Side-chain replacements in a minibinder against a lasso peptide biosynthesis B2 protein

The target was a lasso peptide biosynthesis B2 protein from Gammaproteobacteria, with the sequence: MLRKLKTFQALPSEQKRLFLQAYRLLGTMRFAILTRKFKSLVSGLELHREAYEQQPLTEEDLATAHQIGWAVRKAAQFTPWQSTCLVQVLAAQHMLYQRGIAGAFYLGATNAGKSEQQQTLSAHAWLKCNRDFITGEPGHEQFTVVSTFSWL

The 65-residue binder started as: MSAYAFQFLNSFNSNGGEVIIVNGKLFIRIKDKVLSKEEFLELAKKKLSEEDYEEFYEWLMKQIN

In the starting model, the binder's first helix lay against target Phe38, Lys39, Leu107 and Ala123. Its first strand made backbone hydrogen bonds with target Gln119 and Leu121, and its third helix also covered Leu121. All structures and binding effects described here were computed, not measured. Each design was compared with the parent sequence, meaning the best binder up to that point, and only predicted improvements were carried forward.

The first design changed phenylalanine 6 to tyrosine and asparagine 13 to valine, and was computed to bind less well than the parent sequence. In the first helix, Phe6 had packed against target Leu107, Gly108 and Ala123 to Ala125, while Asn13 had hydrogen-bonded to the Ala123 backbone. No reliable pose emerged. A hydroxyl may have suited this largely nonpolar pocket poorly, but either replacement could have been responsible.

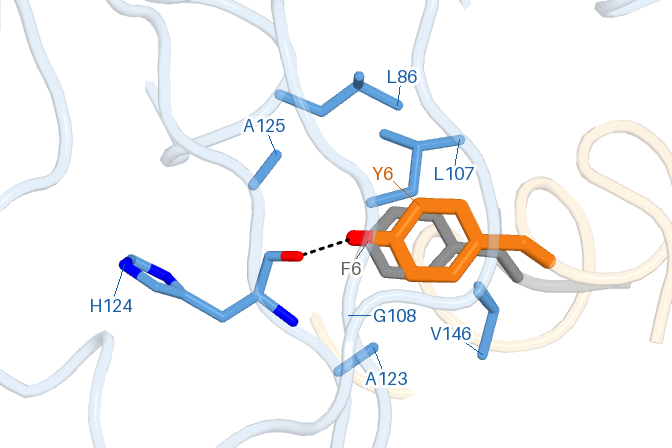
Phenylalanine 6 to tyrosine near Leu107, Gly108 and Ala123, with the old side chain gray, the new one orange and target residues blue. In every panel, a dashed line is a polar contact in that particular model; some don't hold up in repeat predictions, and the text doesn't count them.

With asparagine 13 to leucine alone, the predicted interaction was favored. Leucine gave up the hydrogen bond to target Ala123 and packed against Ser122. Binder Met1 gained a backbone hydrogen bond to target Ser147, while binder Leu9 lost its packing. Leucine's shape perhaps fitted this surface better, and the design became the parent sequence.

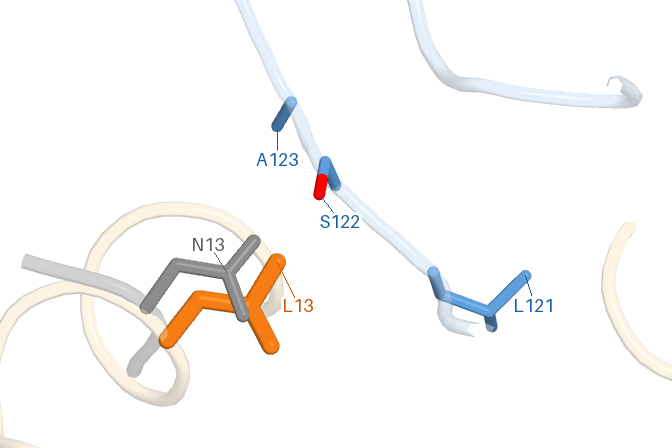
Asparagine 13 to leucine beside target Leu121, Ser122 and Ala123.

Leucine 43 to glutamate was predicted to be neutral for binding. Neither side chain at this second-helix position made steady contact with the target, which probably explained the indifference. Leu43 stayed.

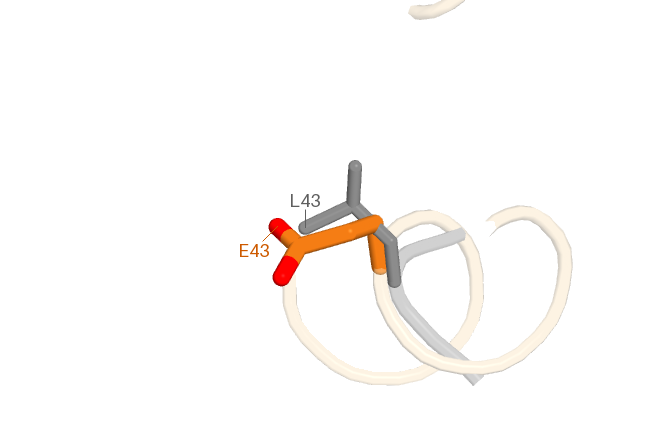
Leucine 43 to glutamate, with no target residue close enough to be drawn.

Phenylalanine 6 to isoleucine with leucine 13 to phenylalanine gave a binder likely to be much looser than its parent. The model could not settle on a complex. Isoleucine may have underfilled the pocket at target Leu107, or the new ring may have crowded target Ser122.

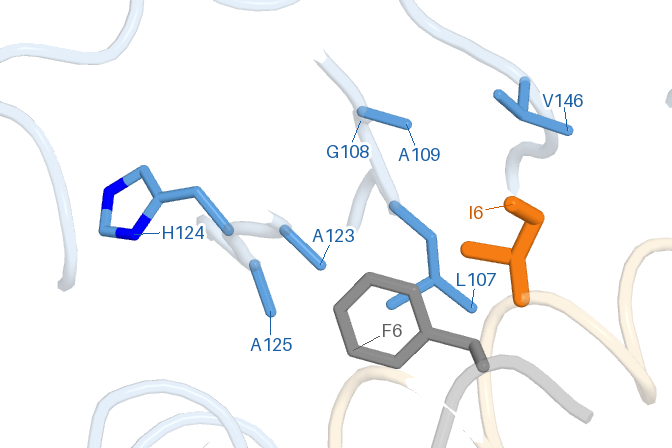
Phenylalanine 6 to isoleucine among target Leu107, Gly108, Ala123 and His124.

Glutamine 7 to isoleucine with glycine 16 to asparagine placed the design below the parent sequence in predicted binding. Gln7, in the first helix, had rested on target Ile33 and Leu86, whereas Gly16 lay in a loop without steady contact. The binder's placement became uncertain, so contacts could not explain the loss.

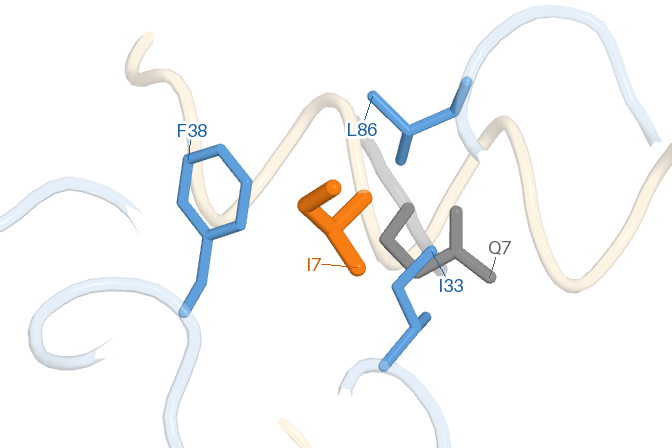
Glutamine 7 to isoleucine near target Ile33, Phe38 and Leu86.

Replacing methionine 1 with tyrosine and valine 19 with lysine left a far weaker predicted binder. Met1 had bonded through its backbone to target Ser147, and Val19 had both paired with and packed against target Leu121. No dependable pose remained. A charge beside that leucine was a plausible, though unisolated, cause.

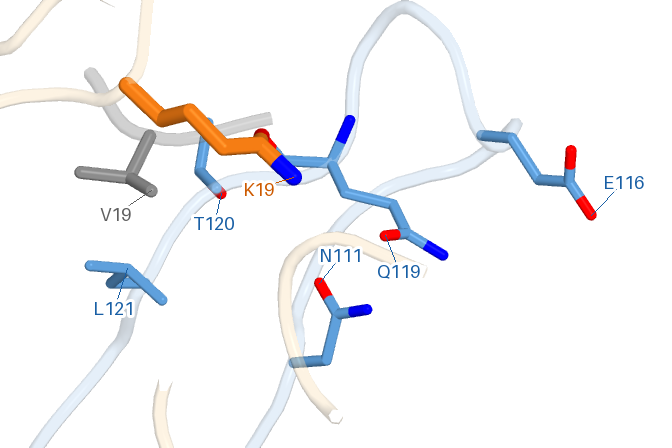
Valine 19 to lysine near target Gln119, Thr120 and Leu121.

Leucine 13 to methionine with leucine 60 to phenylalanine was computed to be strongly negative for binding. Leu13 had covered target Ser122, and Leu60, in the third helix, had only grazed target Leu121. Both replacements preserved nonpolar character, yet the complex was poorly defined, suggesting that shape mattered at one or both positions.

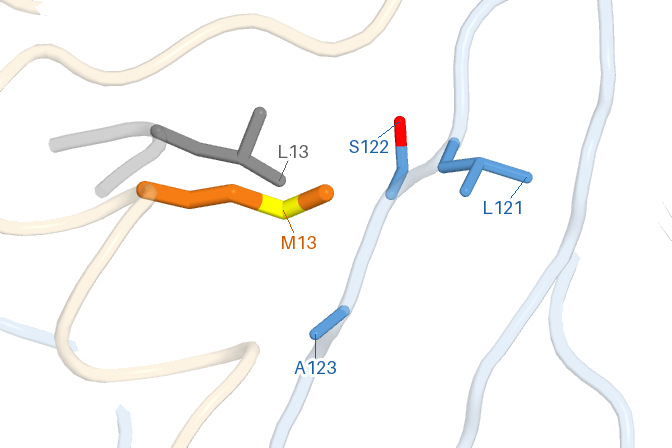
Leucine 13 to methionine beside target Ser122 and Ala123.

With leucine 48 to valine and glutamate 55 to aspartate, the modelled interaction was disfavored. Loop position 48 made no steady contact in either form. Glu55, in the third helix, had formed a salt bridge with target Arg49 that aspartate, one carbon shorter, did not make. That loss may have outweighed new packing between binder Gln7 and target Phe38.

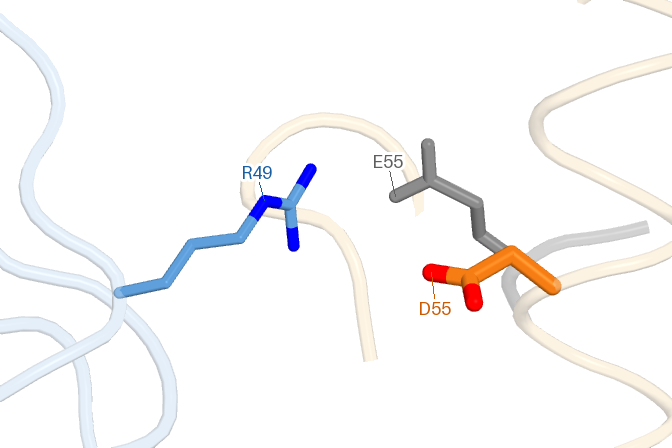
Glutamate 55 to aspartate opposite target Arg49.

Tyrosine 4 to phenylalanine with phenylalanine 6 to isoleucine was predicted to be very unfavorable. Tyr4, in the first helix, had packed on target Phe38 and Lys39 and hydrogen-bonded to the Lys39 backbone. The design removed both that hydroxyl and the ring at position 6, and yielded no trustworthy pose. Either loss could have mattered.

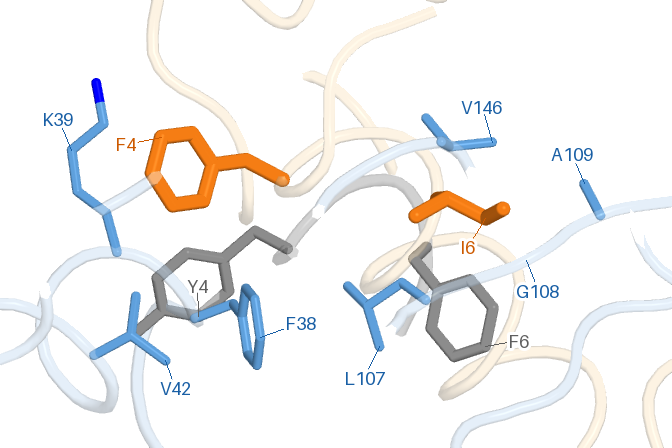
Tyrosine 4 to phenylalanine and phenylalanine 6 to isoleucine near target Phe38, Lys39 and Leu107.

Tyrosine 4 to asparagine with valine 22 to lysine gave a binder likely to be tighter than its parent. Asn4 traded ring packing for hydrogen bonds to the backbones of target Phe38 and Lys39. In the strand, Lys22 only brushed target Gln117 and Gln118, where valine had packed on Gln118, and binder Ala3 lost contact with target Phe149. A small amide plausibly suited the exposed backbone, although its effect was not isolated. Both replacements were carried forward.

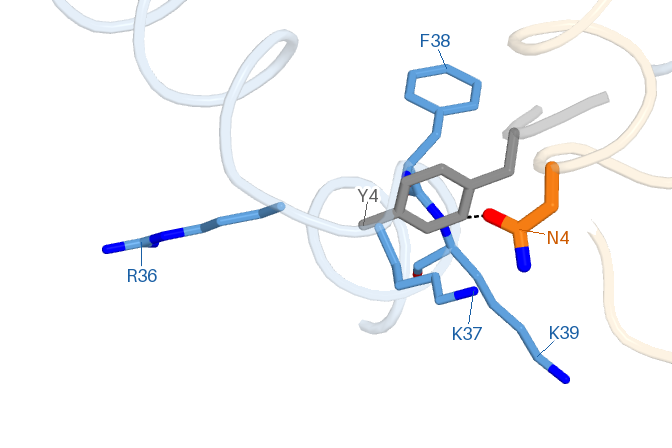
Tyrosine 4 to asparagine beside target Lys37, Phe38 and Lys39.

Methionine 1 to phenylalanine, glutamine 7 to arginine, leucine 13 to methionine and isoleucine 20 to threonine together placed the design far below the parent sequence in predicted binding. The original residues had contacted target Ser147, Ile33 and Phe38, Ser122, and Gln118, respectively. Without a credible pose, the loss could not be apportioned, although arginine may have been unwelcome near the target's own Arg30.

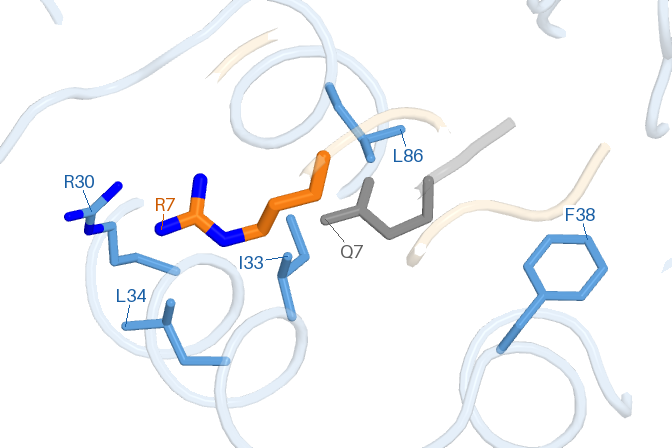
Glutamine 7 to arginine near target Arg30, Ile33 and Phe38.

Changing leucine 13 to threonine, valine 19 to glutamine, asparagine 23 to histidine and glutamate 55 to tyrosine was expected to leave a much weaker binder. Loop residue Asn23 had scarcely reached target Gln117, and Glu55 had no steady partner in this parent. The pose was again unresolved. Polar groups at positions 13 and 19 may have spoiled the packing on target Ser122 and Leu121.

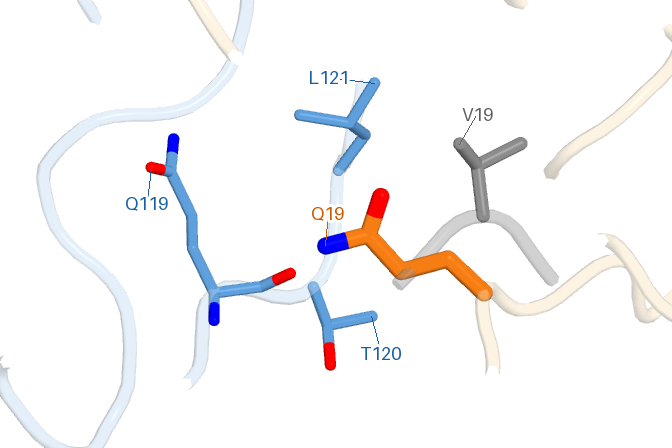
Valine 19 to glutamine, laid onto the parent's pose, near target Gln119, Thr120 and Leu121.

Asparagine 10 to tyrosine with serine 11 to leucine, both in the first helix, was computed to be positive for binding. Asn10 had packed on target Ala123. Tyrosine instead reached target Cys85 and Leu86, packing on them and hydrogen-bonding to their backbones and to Thr84. Leu11 lightly touched target Ile33 and Leu34, where serine had made no steady contact. Binder Phe6 also exchanged target Gly108 for Val146. The wider footprint probably helped, and both replacements entered the parent sequence.

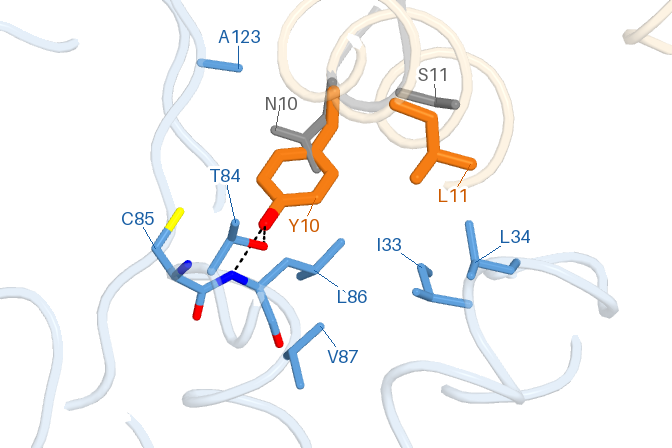
Asparagine 10 to tyrosine and serine 11 to leucine near target Ile33, Leu34, Thr84 and Leu86.

With tyrosine 10 to glutamate, valine 19 to methionine, valine 34 to glutamate and glutamine 63 to methionine, the predicted interaction was favored. Glu10 kept the hydrogen bond to target Thr84 and packing on Leu86, but lost the backbone bonds. Met19 preserved valine's contacts with target Leu121, and loop position 34 remained without a steady partner. In the third helix, Gln63 had only skimmed target Asn111 and Gln119, whereas Met63 packed on Thr110, Asn111, Ala112 and Leu121. Binder Phe6 left target Val146 for Leu86 and Gly108, and binder Leu9 regained target Ala123. Fuller nonpolar cover around Leu121 may have contributed, but no replacement could be credited alone. All four were retained.

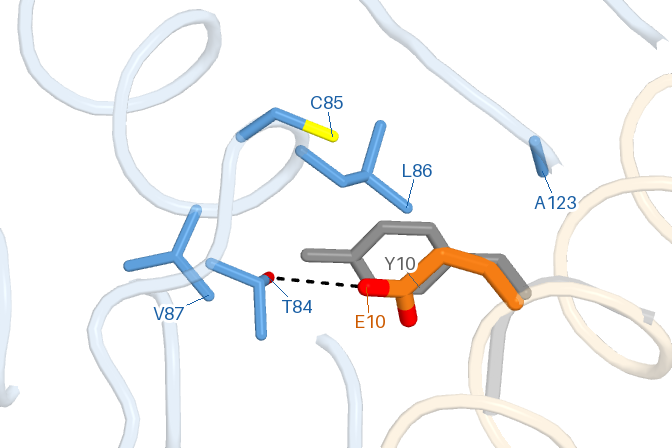
Tyrosine 10 to glutamate beside target Thr84, Cys85 and Leu86.

Isoleucine 20 to valine was predicted to be neutral. Both side chains packed on target Gln118 from the binder's strand, so the extra carbon apparently added little. Ile20 stayed.

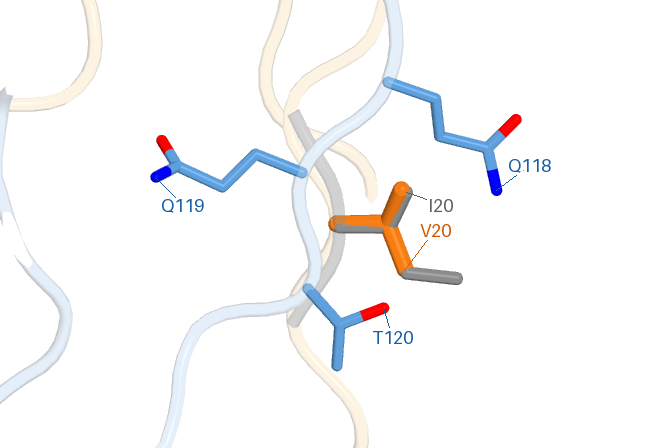
Isoleucine 20 to valine beside target Gln118.

Phenylalanine 6 to glutamate, leucine 11 to tyrosine, isoleucine 20 to valine and isoleucine 21 to alanine gave a binder likely to be far looser than its parent. No convincing complex formed in the model. Val20 had been harmless alone, and Leu11 had made only glancing contacts. Likelier causes were a charge in the pocket at target Leu86 and Leu107, and the loss of Ile21's bulk against target Leu121.

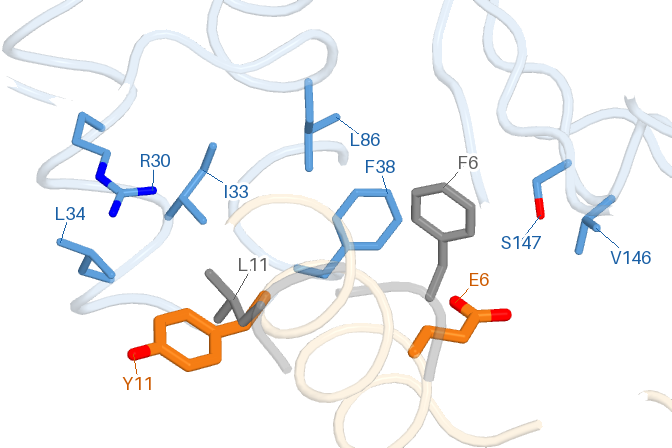
Phenylalanine 6 to glutamate and leucine 11 to tyrosine near target Ile33, Leu34, Phe38 and Leu86.

The best design was the one that introduced Met19 and Met63, with a confidently modelled interface and far better predicted binding than the start. Its sequence was: MSANAFQFLELFLSNGGEMIIKNGKLFIRIKDKELSKEEFLELAKKKLSEEDYEEFYEWLMKMIN

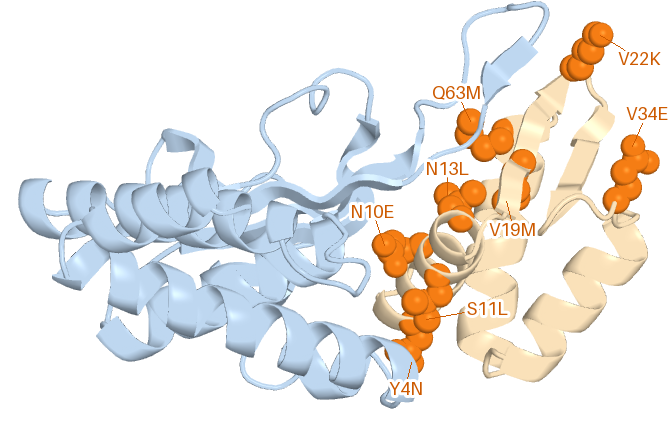
The final complex, with the target pale blue, the binder pale orange and side chains that differ from the start as orange spheres.

Overall, the predictions favored a binder that combined packing with backbone recognition. In the first helix, they favored Phe6 against target Leu86, Leu107, Gly108 and Ala123, and Leu13 against Ser122. Amides at binder positions 4 and 7 bonded to the target backbone between Ile33 and Lys39, and tyrosine or glutamate at position 10 reached target Thr84. The binder's strand paired with target Gln117, Gln119 and Leu121, while nonpolar side chains at binder positions 19, 21, 59 and 63 enclosed Leu121. Binder Glu55 was long enough to meet target Arg49, although that bridge was intermittent across designs. The predictions argued against replacing Phe6 or Leu13, placing polar groups at position 19, or shortening Ile21 or Glu55, with the reservation that each of these was tested only alongside other replacements.